A binder to this site on the DUF1934 domain-containing protein must cover a surface, built largely of strands, where aromatic and aliphatic side chains lie among charged and polar ones. The chemical problem is to bury the former without leaving the latter short of partners.

The target sequence is: MKRKVKISFQTTTFIQGQQPDAFSFDTEGDLYIKGSASYLRFKETHAHKQDVFSTMKWDGRELMLIRQGTIIMRQSFLAKEETYGRYVTPEASWETKARTDTLLVQLPTGAKQKGRIYVRYQFFLQGQLTGEHEIRLAVERIE

The starting minibinder, of 80 residues, is: MEPELIKEIDNKEFNLKLRQFKEGDKLFVVIPKSKVDDKKVLEYIKKKAKEVAKEYKLKKVKFGLMEGDYLYRLPVELNN

Here is the predicted structure of the unmutated complex.
Amino acid sequence: MKRKVKISFQTTTFIQGQQPDAFSFDTEGDLYIKGSASYLRFKETHAHKQDVFSTMKWDGRELMLIRQGTIIMRQSFLAKEETYGRYVTPEASWETKARTDTLLVQLPTGAKQKGRIYVRYQFFLQGQLTGEHEIRLAVERIE
Amino acid sequence: MEPELIKEIDNKEFNLKLRQFKEGDKLFVVIPKSKVDDKKVLEYIKKKAKEVAKEYKLKKVKFGLMEGDYLYRLPVELNN
């Protein structure tokens, strides 16, 4: 069953010796179950005006982030583990890695009206640490 | 073909780790978003990119902007 949701999305980058850099947006999306996994699909809107469609797949242990559109990437997250992904730009295809410190996924399925997703991780591009980040979603059913 | 890290420059004055990757005949330079609006830092980055491109005989220089886990392309190309 597919349900409409409201999403408050925030990402934060932690920079040593500086205030964290963050951006956020609100959007609507779809939450649905297929097989044993839950899927959250929504459009991202941020300062660079990129058309990015994001899917977060949750199977009870692994969170998979898929971005499509002007950005093409696939990155999984497992609590306290390193997982690999792929980022595609016009110039090259990049291997990525996420070292996940904290992963919390509470989707508004069944009787729950509100949920959240939280990921705190270090991100690597071709083996090089590029930063430490948080992704925060507040998810609320509107159907 | 995947990009290969060929140069890492740690400039402590600018608090900048500048990483430069080779893919084919191209140099790809990754710039943190926090540094892109500082003219002195940007001039330094461009200078180092030209030097590395000459050293490795690379024909094109491309710049990427890293914001969070997003890698955006900057529309700058150097033909040296």

All structures and binding outcomes here are computed, not measured in the laboratory. Each candidate changes the parent sequence, meaning the best binder up to that point.

## Candidate 1

The model suggests that Ile6Val, Glu23Phe and Tyr70Arg together hinder recognition of the target. Binder Tyr70 originally hydrogen-bonds to target Glu44 and Arg67, so an arginine here might be repelled by Arg67. The variant cannot be placed reliably, however, and no change is isolated.

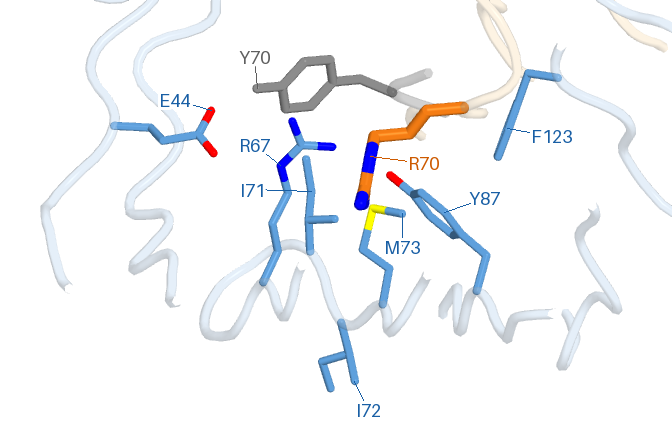
Tyr70Arg overlaid on the parent pose near target Glu44 and Arg67, with the old side chain gray, the new orange and target residues blue. Dashes in these pictures mark polar contacts in a single prediction; the text counts only contacts that most of the models share.

## Candidate 2

In the Glu2Asp, Lys33Arg and Ser34Trp variant, predicted recognition is intact. Asp2 keeps the salt bridge to target Arg86, Arg33 pairs with target Asp21, and Trp34 rests on target Ile15. These added contacts bring no evident benefit, and the parent sequence stands.

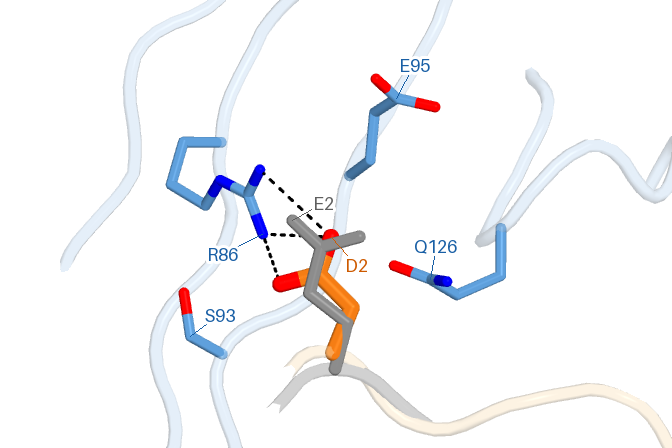
Glu2Asp beside target Arg86 and Gln126.

## Candidate 3

If the binder takes on Tyr70Ser, its engagement is expected to be preserved. Serine gives up the ring's packing against target Phe23, His46 and Ile71 but still hydrogen-bonds to target Arg67. The ring seems dispensable, though new contacts elsewhere may compensate. The change is not kept.

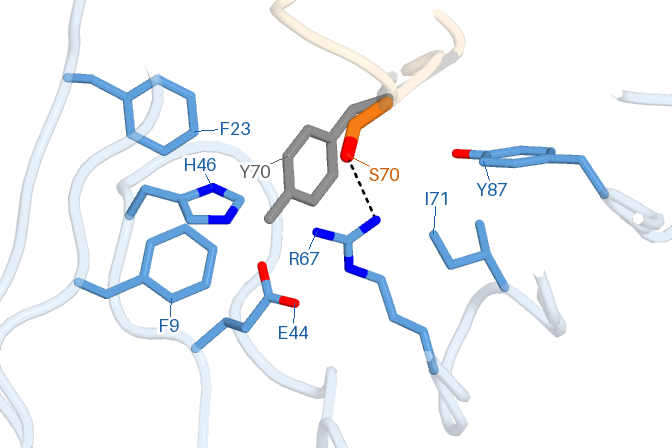
Tyr70Ser among target Phe23, His46, Arg67 and Ile71.

## Candidate 4

Combining Pro32Leu, Ser34Asn and Tyr70Phe seems to help predicted binding. Binder positions 32 and 34, previously almost idle, now make backbone hydrogen bonds to target Gln18, while Leu32 meets target Thr130 and Asn34 bonds to the backbone of target Gln19. Phe70 loses tyrosine's hydrogen bonds but reaches target Val52. Anchoring the target's loop plausibly helps, although no single change can be credited. This becomes the parent sequence.

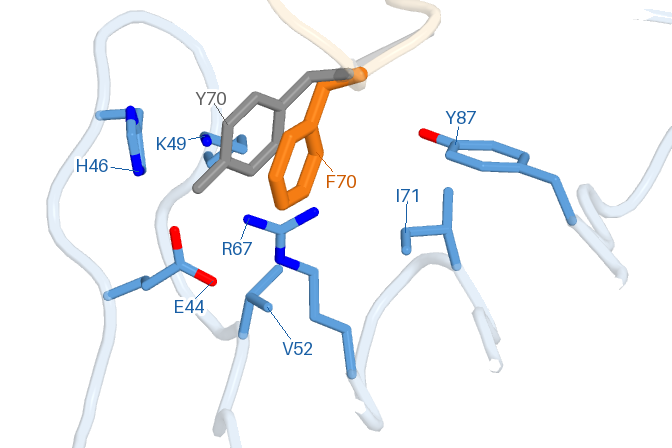
Tyr70Phe among target Glu44, Val52 and Arg67.

## Candidate 5

Computed affinity after Glu8Asp is essentially unchanged. Either acid only grazes target Gln128, so side-chain length probably matters little here. Glu8 stays.

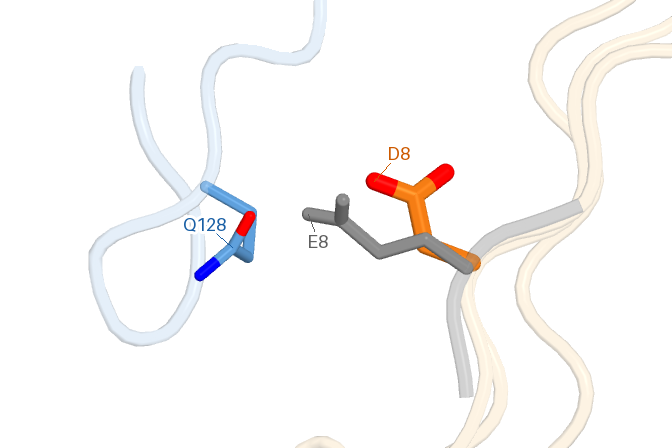
Glu8Asp near target Gln128.

## Candidate 6

The Pro3Ile, Leu32Gln and Gly68Thr variant may well bind less tightly than the parent sequence, as modelled. Ile3 and Gln32 retain and extend the earlier contacts. Thr68 touches target Thr11 but lacks glycine's backbone hydrogen bond to target His133. A branched residue may fit this binder loop poorly, though that change is not tested alone.

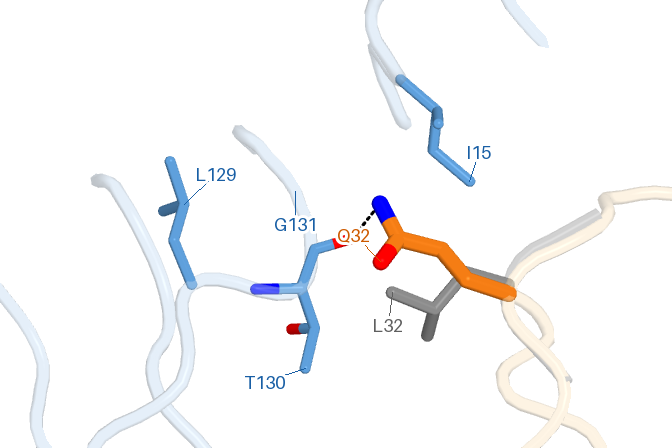
Leu32Gln beside target Ile15 and Thr130.

## Candidate 7

The model suggests that Phe21Met greatly hinders recognition. Phe21 lies against target Trp94 and Gln126, whereas methionine settles on target Glu91 and Ala92 and the binder shifts. A flexible hydrophobic chain apparently cannot stand in for the flat ring.

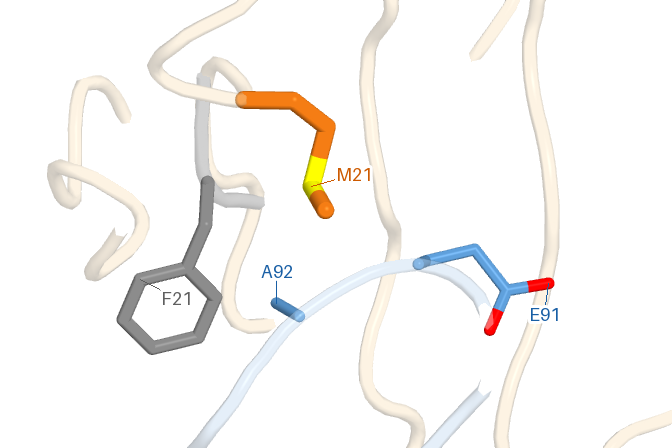
Phe21Met near target Glu91 and Ala92, with the parent overlaid on the new pose.

## Candidate 8

In the Pro3Ala, Phe70Pro and Arg73Tyr variant, predicted recognition is far poorer. Ala3 loses its hold on target Trp94 and Gln126, Pro70 leaves target Val52, and Tyr73 replaces the salt bridge to target Glu91 with a hydrogen bond. The binder moves, breaking bonds to target Gln18. Proline, lacking an amide hydrogen, may disturb its strand, but the causes are entangled.

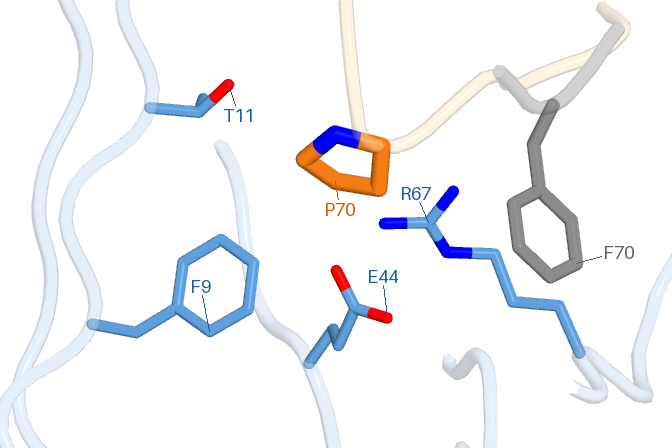
Phe70Pro near target Phe9 and Arg67, with the parent overlaid on the new pose.

## Candidate 9

If the binder takes on Phe21Leu, Leu32His and Asn34Gln, its engagement is expected to be severely impaired. The original residues hold target Trp94, Thr130 and Gln18. Losing the ring at binder position 21 is a plausible cause, but no dependable arrangement emerges to support that inference.

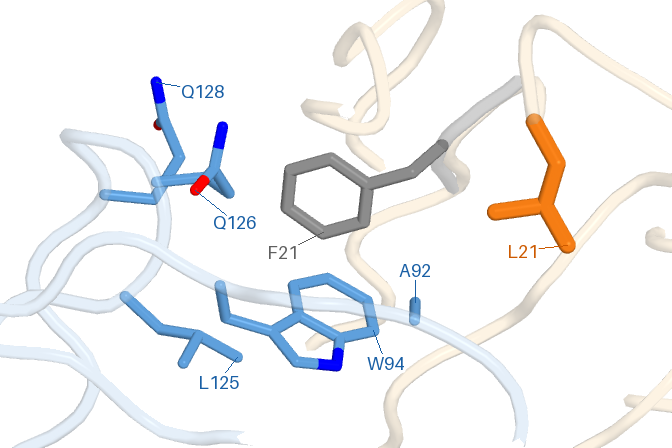
Phe21Leu overlaid on the parent pose near target Trp94 and Gln126.

## Candidate 10

Phe28Glu seems to hurt predicted binding. The ring spans target Glu91, Ala92 and Trp94, of which glutamate retains only Trp94. A carboxylate probably suits neither the nonpolar surface nor the neighbouring acid.

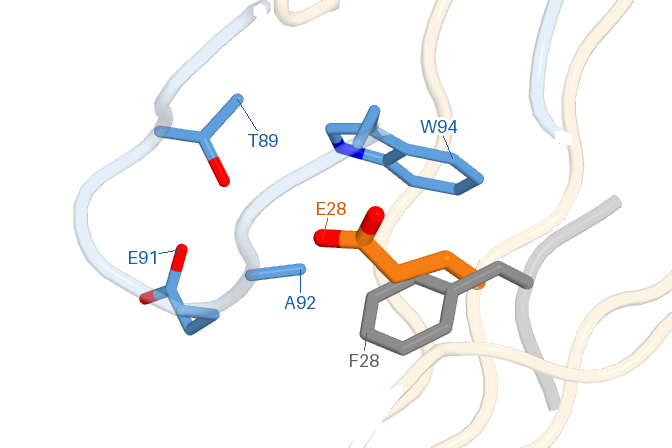
Phe28Glu beside target Glu91, Ala92 and Trp94.

## Candidate 11

Computed affinity after Lys62Tyr is greatly improved. Lysine has no lasting target contact, whereas tyrosine lies against target Glu91, and binder Arg19 gains a hydrogen bond to target Gln128. The rigid ring may support the target's loop, although these modest differences hardly explain so large a gain. This becomes the parent sequence.

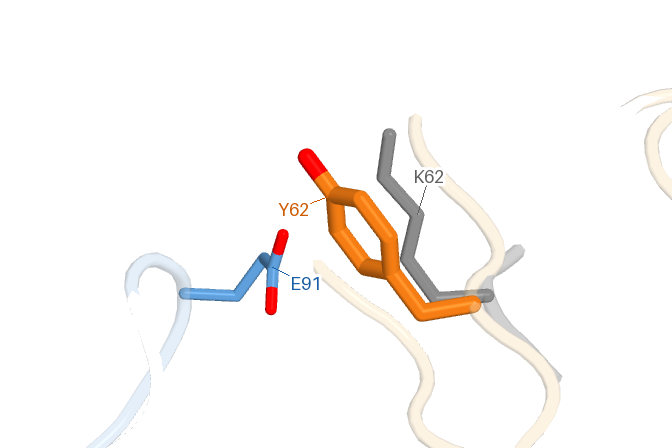
Lys62Tyr beside target Glu91.

## Candidate 12

The Glu2Lys, Met66Gln and Arg73Tyr variant may well bind less tightly than the parent sequence, by prediction. Salt bridges to target Arg86 and Glu91 disappear, as does methionine's packing against target Phe123 and Thr130, while Tyr73 meets target Thr89 and Trp94. Charge reversal and lost hydrophobic contact could both contribute.

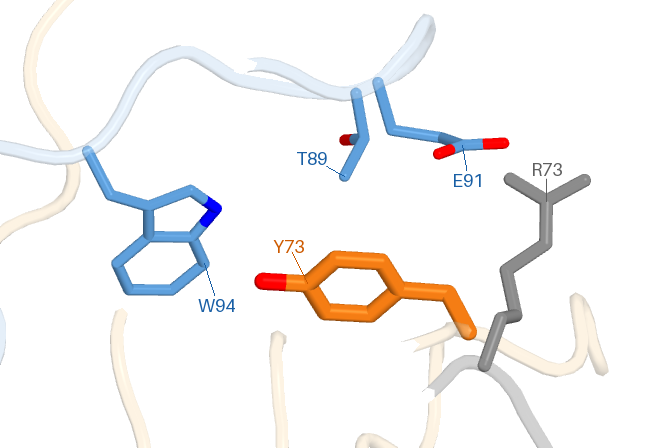
Arg73Tyr among target Thr89, Glu91 and Trp94.

## Candidate 13

The model suggests that Leu32Asn, Asn34Ala and Asp69Ser strongly hinder recognition. Asn32 releases target Thr130, and Ala34 forfeits the bonds to target Gln18 and Gln19. Ser69 still bonds to target Tyr121 but cannot form aspartate's salt bridge with target Arg67. Any of these losses may matter.

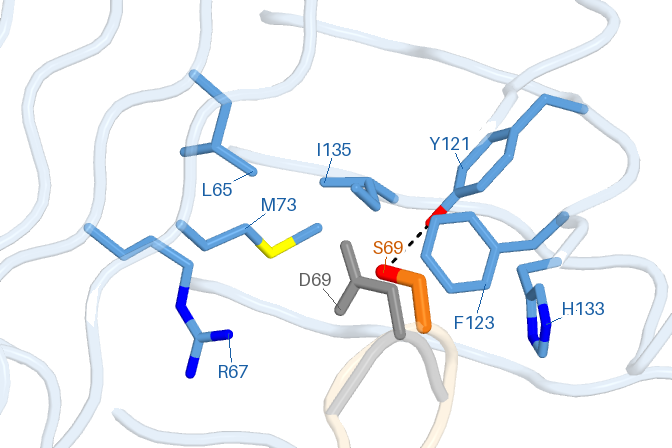
Asp69Ser among target Arg67, Tyr121 and Phe123.

## Candidate 14

In the Arg73Tyr variant, predicted recognition is intact. Tyrosine loses the salt bridge to target Glu91 but still touches that residue and hydrogen-bonds to target Thr89. This even exchange suggests that the accompanying changes drive the losses in candidates 8 and 12. Arg73 stays.

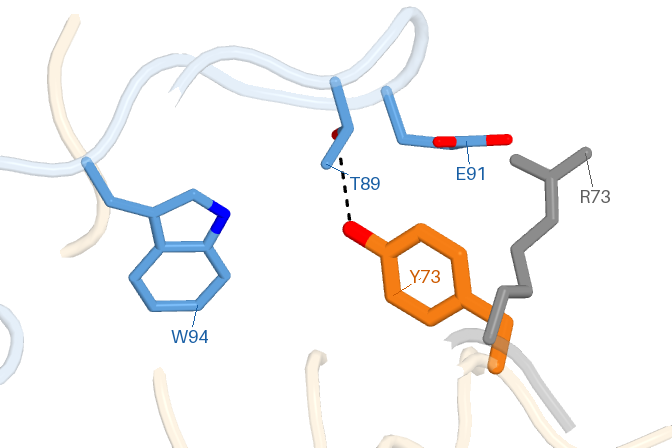
Arg73Tyr beside target Thr89 and Glu91.

## Candidate 15

If the binder takes on Glu23Ser, its engagement is expected to be preserved. Glutamate merely brushes target Glu91 and Ala92, and serine makes no persistent contact, so the position appears peripheral. The change is not kept.

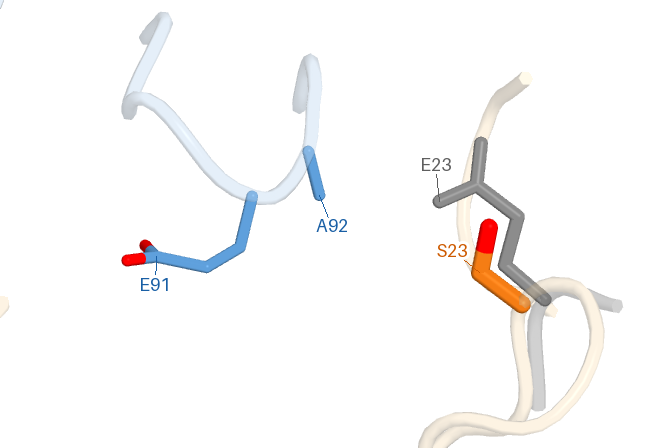
Glu23Ser near target Glu91 and Ala92.

## Candidate 16

Phe21Glu seems to hurt predicted binding badly. Glutamate hydrogen-bonds to target Trp94 but surrenders the ring's packing against target Trp94, Gln126 and Gln128. That bond probably repays neither the lost surface nor the cost of desolvating a charge.

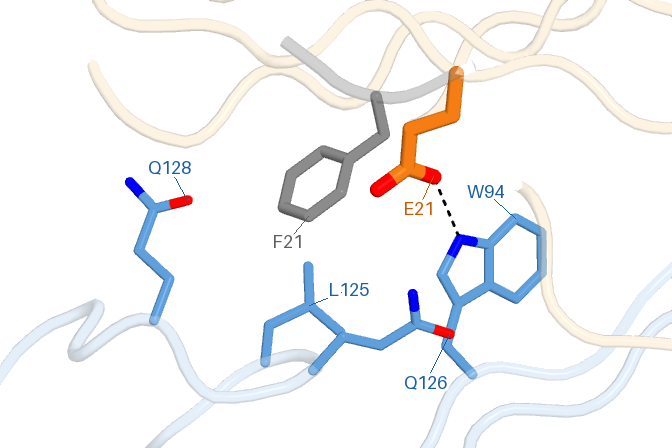
Phe21Glu among target Trp94, Gln126 and Gln128.

## Candidate 17

Computed affinity after Tyr62Asn is reduced. Asparagine still touches target Glu91, so that contact alone does not explain the result. Binder Arg19 loses its bond to target Gln128, suggesting that tyrosine may outperform both asparagine and lysine partly by settling the wider interface.

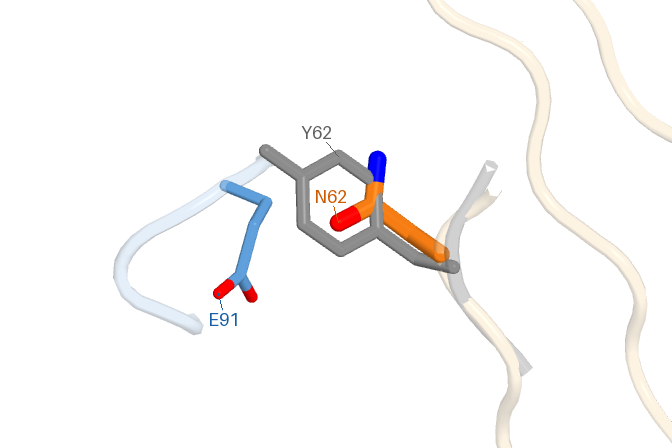
Tyr62Asn beside target Glu91.

## The resulting design

Candidate 11 is the best overall, carrying Pro32Leu, Ser34Asn, Lys62Tyr and Tyr70Phe. Its interface is modelled with confidence, and its predicted binding is far better than that of the starting design.

Its sequence is: MEPELIKEIDNKEFNLKLRQFKEGDKLFVVILKNKVDDKKVLEYIKKKAKEVAKEYKLKKVYFGLMEGDFLYRLPVELNN

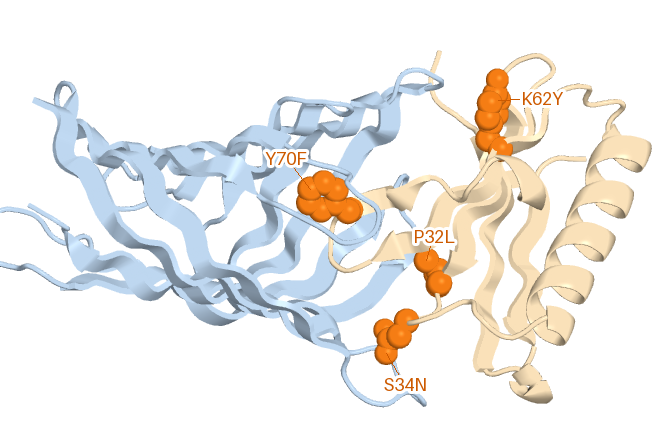
The final complex, with the target pale blue, the binder pale orange and side chains that differ from the start as orange spheres.

The predictions favor aromatic side chains around the target segment from Glu91 to Trp94. Binder Phe21, Phe28 and Tyr62 are each supported by single changes, with Phe21 the most sensitive to replacement.

Combined changes give more tentative support to hydrophobic Leu32 and Met66 against target Thr130, Asn34 for hydrogen bonds to the target's Gln18 loop, and glycine at binder position 68. They likewise favor acids at binder positions 2 and 69, facing target Arg86 and Arg67. Binder positions 8 and 23 appear permissive, position 73 accepts arginine or tyrosine, and position 70 accommodates tyrosine, serine or phenylalanine.

The clearest things to avoid are loss of the rings at binder positions 21 and 62 and a carboxylate at 21 or 28. Arginine or proline at position 70 is also suspect, although neither is tested alone.